Mutating a nanobody against a Campylobacter ATPase

The target is an AAA family ATPase from Campylobacter helveticus.

Target sequence: MIFIIGGESHTGKSLLAQNLLRKTSFPYLSLDLIKMGFVKLKNPPFKVDEDEKIANFFAPFLNNFIQSALENQQNYIIEGVYLRPKKLQKWLKNDECKILFFYFFLRRILNKIMR

Starting nanobody, with both chains numbered sequentially: QVQLVESGGGLVQAGGSLRLSCAASGNISDIKFVGWYRQTPGSQRELVATILYIFNDKAGNTNYVDSVKGRFTISGDNAKNTVYLQMSSLKPEDTAVYYCNLLQPGYYTEEVYDYWGQGTQVTVSS

The two are predicted to dock like this:
């Protein structure tokens, strides 16, 4: 089972990811940490501020990672801002891979609770 | 499209019990936030209880407002797309129209979908 948590804000994503981690005990994969791993290479494939190039680099990496993880029956929570819906469409109907932009959903929940 | 139908309202004496049902039909997500709300004439709808389902989780994450805590229980049956509000130790101040609300995300979109039922009347007599 792969949970993919995308969105533009870190506040709601981090809270949701921690709740999923507590419920599932799944390994947590931060794309920001992986990005910094590549940026710090001797010959990096991108610079830290090249968002479009980073997103294009991560699309095939993530598709191959998800495929390998599912083939090995591994579970992950993958969180980050470089998750582009159109580049992950092959997983759209796979029940073992859930792609969500939880920031907006979480904001709507908080609005209902706080009122 | 999603449709919500509440049922189980009626007239009950103080100290009595009722069970409300909210049956959902249509394109129901396995990630949803369901709430029971109530409204008296001249007031805004107020939250009563919520249940959050993340995927096909057997047990939802529940929350209650202080005025119903210990008396009301929200639960669900995801196989039937139905959520319940078990109301016990009912008081005259619980008299209201009770509404079911479903909030769900889309997959591969930033859209959030918000649905309301038509309501069911609960009347608690002295």

Every structure and outcome here comes from computational prediction, not from measurement.

In the starting design, our first template, binder I31 in CDR1 rests against target L100, F102 and F105, and binder E110 in CDR3 against target F101 and F104. What does I31N+E110Q do?

Result: The mutant is computed to be unfavorable and cannot be placed reliably on the target. Polar asparagine probably suits that hydrophobic patch poorly, though the two mutations are not separated.

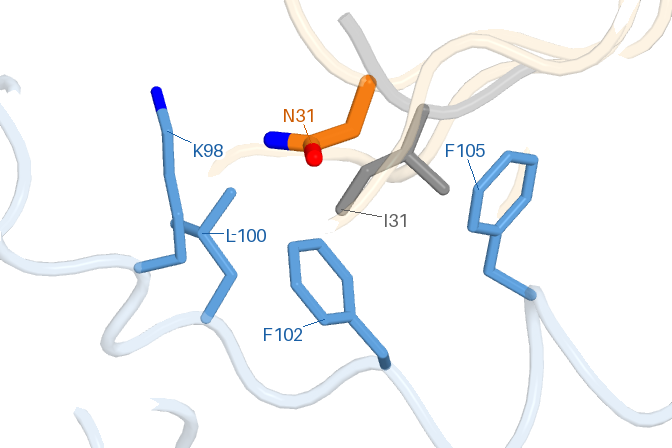
I31N beside target K98, L100, F102 and F105, with the old side chain gray, the new orange and the target blue. Each close-up shows one of several predicted models, with close polar atoms joined by dashes; the text follows the consensus of the predictions, so the two can differ.

In CDR3, L103 touches target F105, R108, I109 and K112. Binder Y108 contacts target W91, L92 and I99, hydrogen bonding to the backbone of the first two. How does L103D+Y108H+E110T fare?

Result: Computed to be favorable, it becomes the template. D103 forms salt bridges with target R108 and K112, H108 hydrogen bonds to the target backbone at L92, C97 and I99, and T110 keeps both phenylalanine contacts. Charge pairing plausibly helps, although binder D30 and D114 each lose a salt bridge.

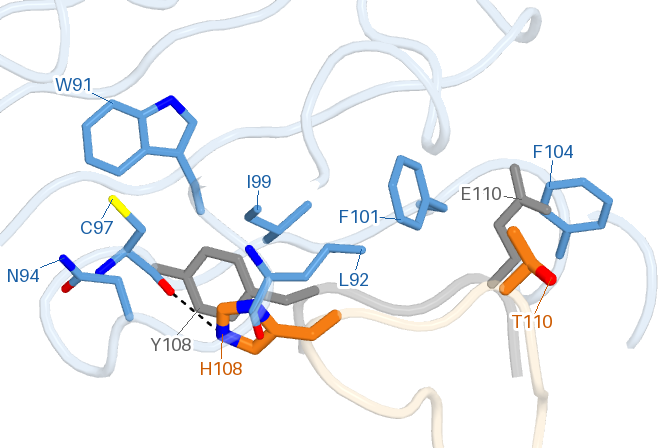
Y108H+E110T near target W91, L92, I99, F101 and F104, with the old binder overlaid on the new pose.

Binder G106 only grazes target I99 and L100, while H108 and T110 hold the contacts just described. What happens with G106S+H108G+T110G?

Result: The change is computed to be unfavorable. S106 finds no lasting partner, G108 keeps only the main-chain bond to target I99, and G110 hardly reaches the phenylalanines. Two glycines probably cost both packing and loop rigidity.

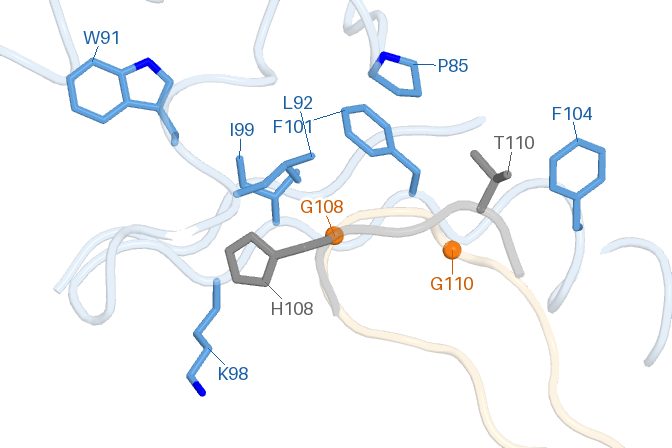
H108G+T110G beside target L92, I99, F101 and F104.

Binder F33 in CDR1 meets target F105, I109, K112 and I113; F55 in CDR2 meets target F3, L20 and K23; and V112 in CDR3 meets target F104, F105 and R108. What would you expect of F33R+F55L+V112L?

Result: It is computed to be strongly unfavorable, with no dependable binding geometry. One suspect among the three is arginine, which would bring positive charge to a hydrophobic surface beside target K112.

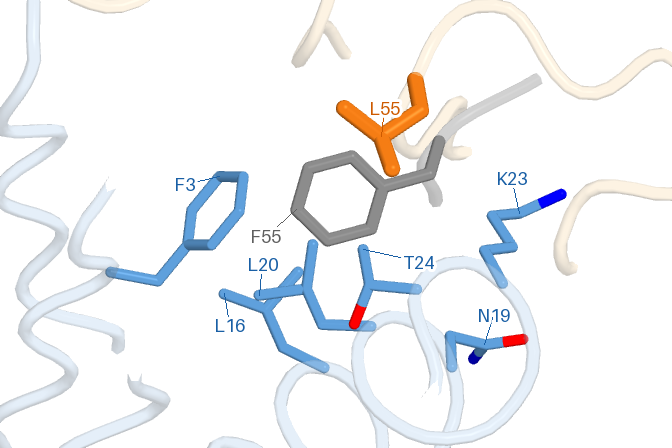
F55L among target F3, L16, L20 and K23.

In CDR1, D30 has no steady partner, and I31 lies against target L100 and F105. What if both change along with binder F55, in D30Y+I31L+F55L?

Result: This too is computed to be strongly unfavorable, and its placement is uncertain. Both leucines preserve hydrophobic character, so shape may matter, but the new tyrosine could also be responsible.

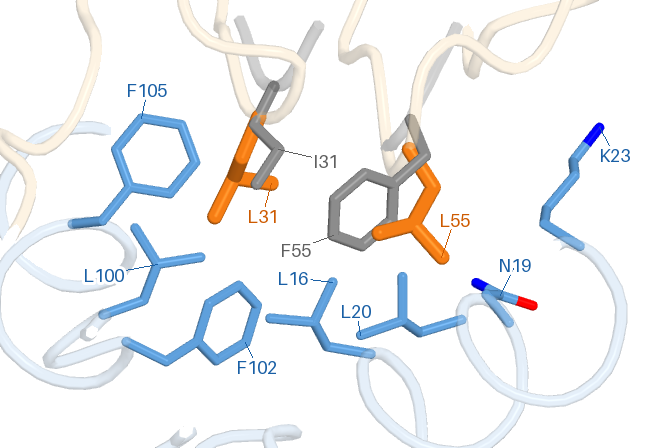
F55L and I31L with target L20, K23, L100 and F105.

Binder F55 still sits against target F3, L20 and K23, and Y107 in CDR3 against target K98 and L100. What comes of adding one hydroxyl and removing another, with F55Y+Y107F?

Result: The exchange is computed to be unfavorable. No trustworthy complex emerges, so contacts cannot tell us which hydroxyl matters.

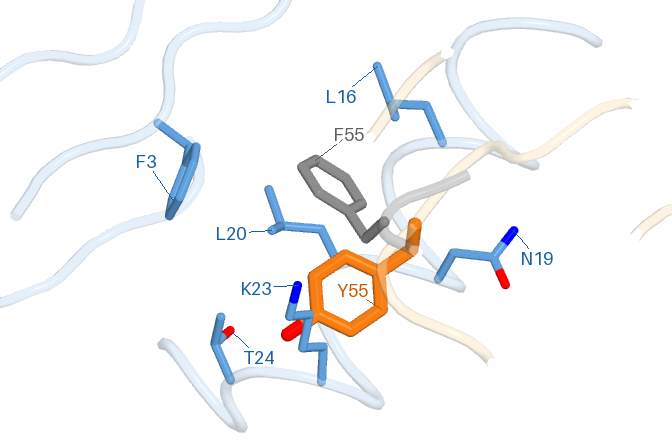
F55Y overlaid on the template's pose, near target F3, L20 and K23.

Binder H108 contacts target L92 and I99 and bonds to the nearby backbone, while its neighbor T109 just brushes target F101. How about H108D+T109S?

Result: The pair is computed to be strongly unfavorable and leaves the pose unresolved. Aspartate's side chain cannot donate hydrogen bonds to backbone carbonyls as tyrosine and histidine can, which may explain the loss.

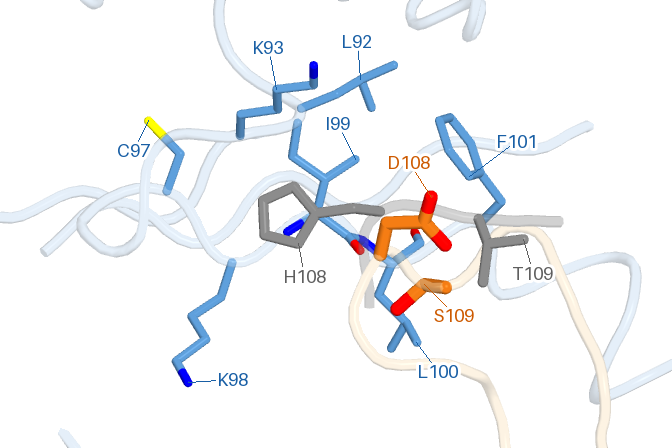
H108D+T109S overlaid on the template's pose, near target L92, C97, I99 and F101.

In CDR2, L52 touches target F105 and I109, and D57 skims target N19. Binder Y107 still lies along target K98 and L100. Where does L52V+D57G+Y107L lead?

Result: The outcome is computed to be strongly unfavorable, without a credible docked arrangement. Smaller side chains may leave gaps and glycine may loosen CDR2, but no single cause can be assigned.

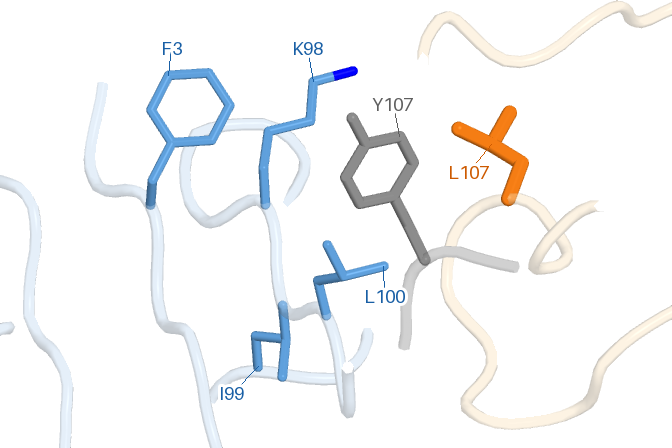
Y107L overlaid on the template's pose, beside target F3, K98 and L100.

Consider binder Y107 and H108 together, one against target K98 and L100, the other bonded to the target backbone at L92, C97 and I99. What does Y107F+H108N bring?

Result: This mutant is computed to be favorable and takes over as the template. F107 retains the ring's contacts, N108 hydrogen bonds to the backbone of target C97 and I99, and binder T110 gains target P85. A compact amide may fit this strand well. Since Y107F is tolerated here, suspicion in the earlier pair shifts toward F55Y.

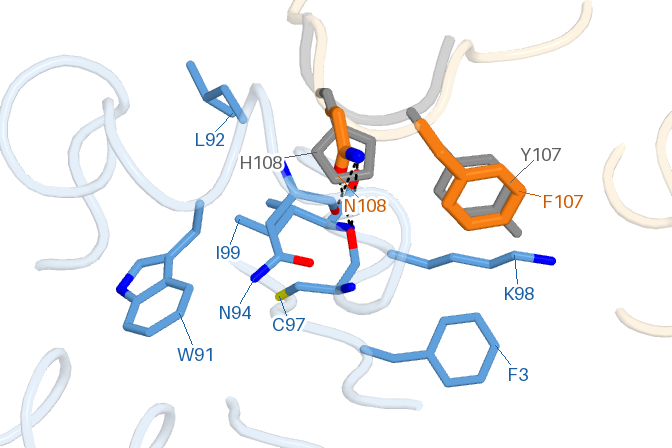
Y107F+H108N near target F3, L92, C97, K98 and I99.

Binder I54 in CDR2 touches target L16. In CDR3, N101 hydrogen bonds to target K112, and T110 meets target P85, F101 and F104. What follows from I54K+N101R+T110S?

Result: Together they are computed to be strongly unfavorable, and the nanobody has no settled position. Lysine beside a leucine and arginine beside a lysine both look mismatched, and serine gives up a methyl group that may aid packing.

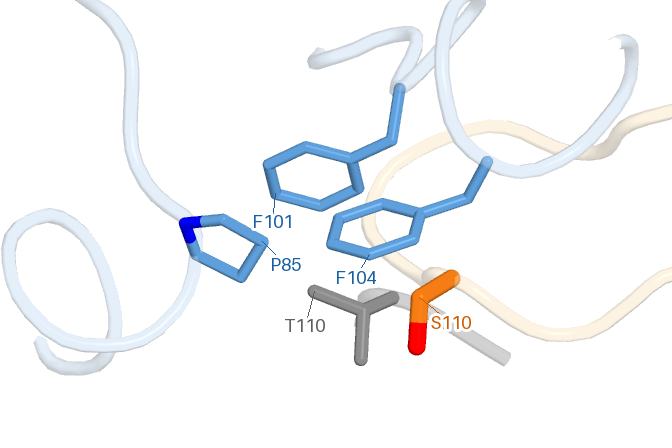
T110S beside target P85, F101 and F104.

K32 in CDR1 scarcely reaches target F105, whereas P105 in CDR3 nestles against target L100 and F105. With binder T110 changing too, how does K32I+P105K+T110M compare?

Result: It is computed to be unfavorable, and the pose moves. I32 has no consistent contact, K105 lands near the like charge of target R108, and M110 touches target P85 and L92 but leaves the phenylalanines. Repulsion and the loss of proline's rigidity may both contribute.

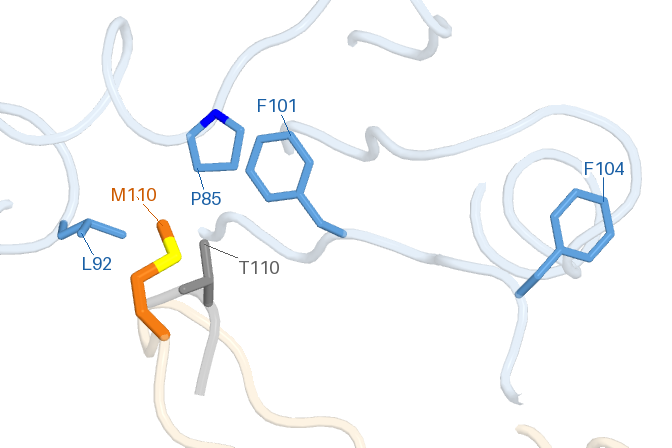
T110M with target P85, L92, F101 and F104.

Binder F55 now leans on target L20 and K23, and binder D103 pairs with target R108 and K112. What is the effect of F55E+D103Y?

Result: The effect is computed to be strongly unfavorable, with no reliable model of the complex. Tyrosine cannot keep the salt bridges, and glutamate is a poor substitute for a hydrophobic ring; either could account for it.

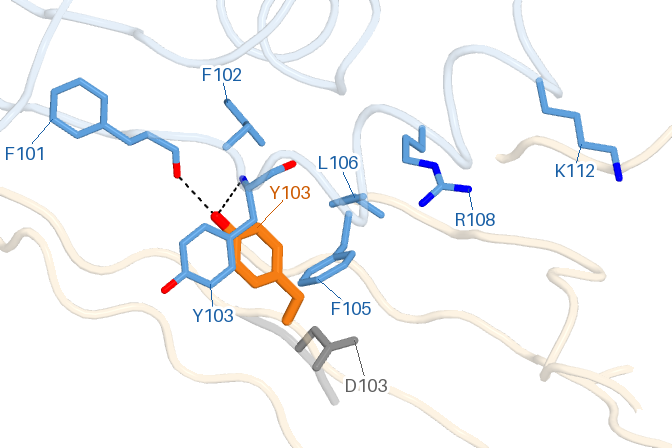
D103Y near target F105, R108 and K112.

Binder F33 spans target F105, I109, K112 and I113, and binder I54 contacts target L16. What do you predict for F33I+I54L?

Result: Computed to be strongly favorable, this pair joins the template. I33 keeps all those partners except I113, and L54 holds target L16 while adding a backbone hydrogen bond to target N19. Binder I31 gains target L16 and L100, and framework Y37 bonds to target K112. The reshaped side chains may let their neighbors settle closer, though neither can be credited alone.

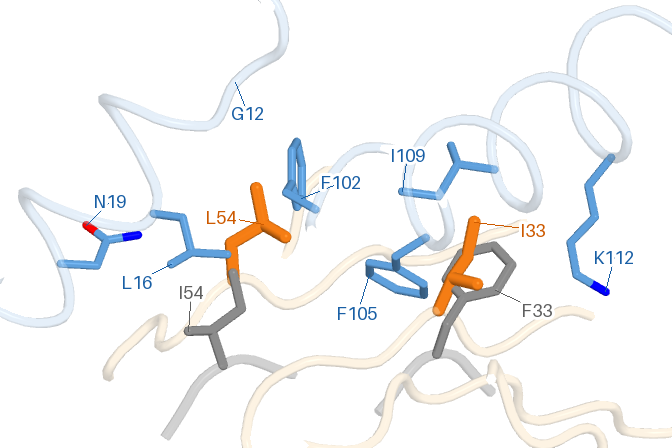
F33I+I54L among target L16, N19, F105, I109 and K112.

Binder I31 and P105 both contact target L100 and F105, with I31 also reaching target L16. How does I31L+P105Q turn out?

Result: The mutant is computed to be strongly unfavorable. Both positions keep the shared contacts, and Q105 even bonds to the backbone of target F101. However, L31 misses target L16, and binder I33 and Y37 lose target K112. The extra bond apparently cannot offset a disturbed fit.

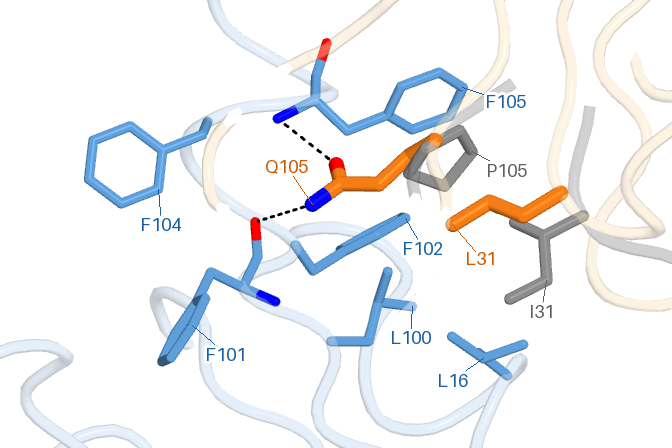
I31L+P105Q beside target L16, L100, F101 and F105.

Binder L54 engages target L16 and N19, while binder N108 bonds to the backbone of target L92, C97 and I99. What happens with L54I+N108R?

Result: The combination is computed to be strongly unfavorable, and no convincing pose appears. Earlier templates accommodate I54, which suggests that arginine, although a hydrogen bond donor, is too long or too charged here. The reversion may cost something too.

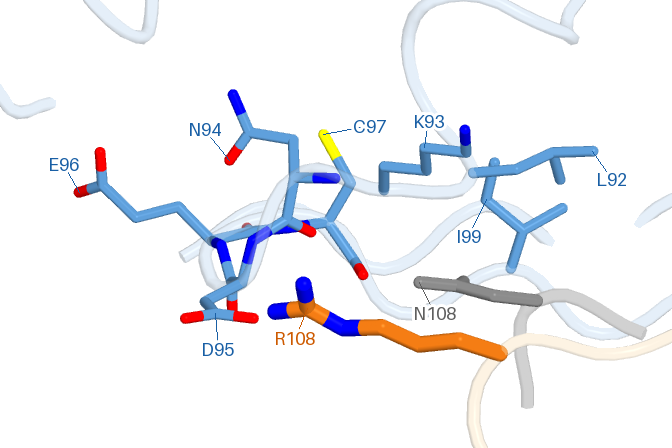
N108R overlaid on the template's pose, near target L92, N94, C97 and I99.

The best design carries F33I+I54L+L103D+Y107F+Y108N+E110T and is computed to be strongly favorable relative to the start, with a confidently predicted interface.

Final sequence: QVQLVESGGGLVQAGGSLRLSCAASGNISDIKIVGWYRQTPGSQRELVATILYLFNDKAGNTNYVDSVKGRFTISGDNAKNTVYLQMSSLKPEDTAVYYCNLDQPGFNTTEVYDYWGQGTQVTVSS

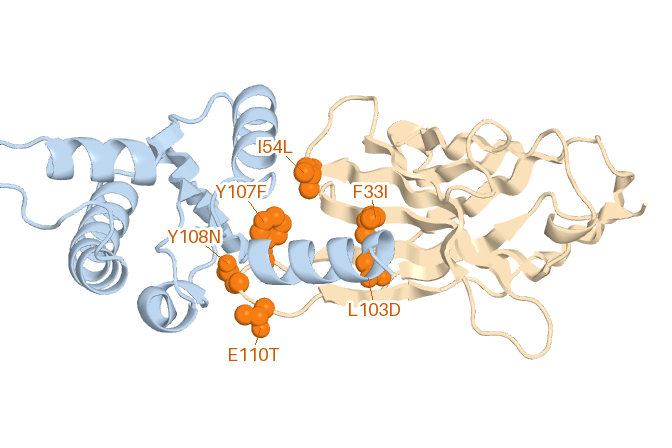
The final complex, with the target pale blue, the binder pale orange and side chains that differ from the start as orange spheres.

So what does this target want? The predictions favor closely fitted hydrophobic side chains around target L100, F104, F105 and I109, supplied by binder I31, I33, L52, P105 and V112. Binder L54 and F55 cover the target helix bearing L16 and L20, an aromatic ring at binder 107 lies along target K98 and L100, and binder T110 meets target F101 and F104.

They also favor two polar anchors. Aspartate at binder 103 pairs with target R108 and K112, with binder Y37 and N101 also bonding to that lysine. A compact, neutral donor at binder 108, here asparagine, engages the target backbone at L92, C97 and I99.

Because mutations always come in groups, the warnings are inferences. The predictions disfavor polar or charged replacements at binder 31, 33, 54 and 55, positive charge near target R108 and K112, and glycine or charged residues at binder 108. Even conservative swaps such as I31L and F55L appear only in unfavorable mutants, so predicted binding seems to depend on shape as well as hydrophobicity.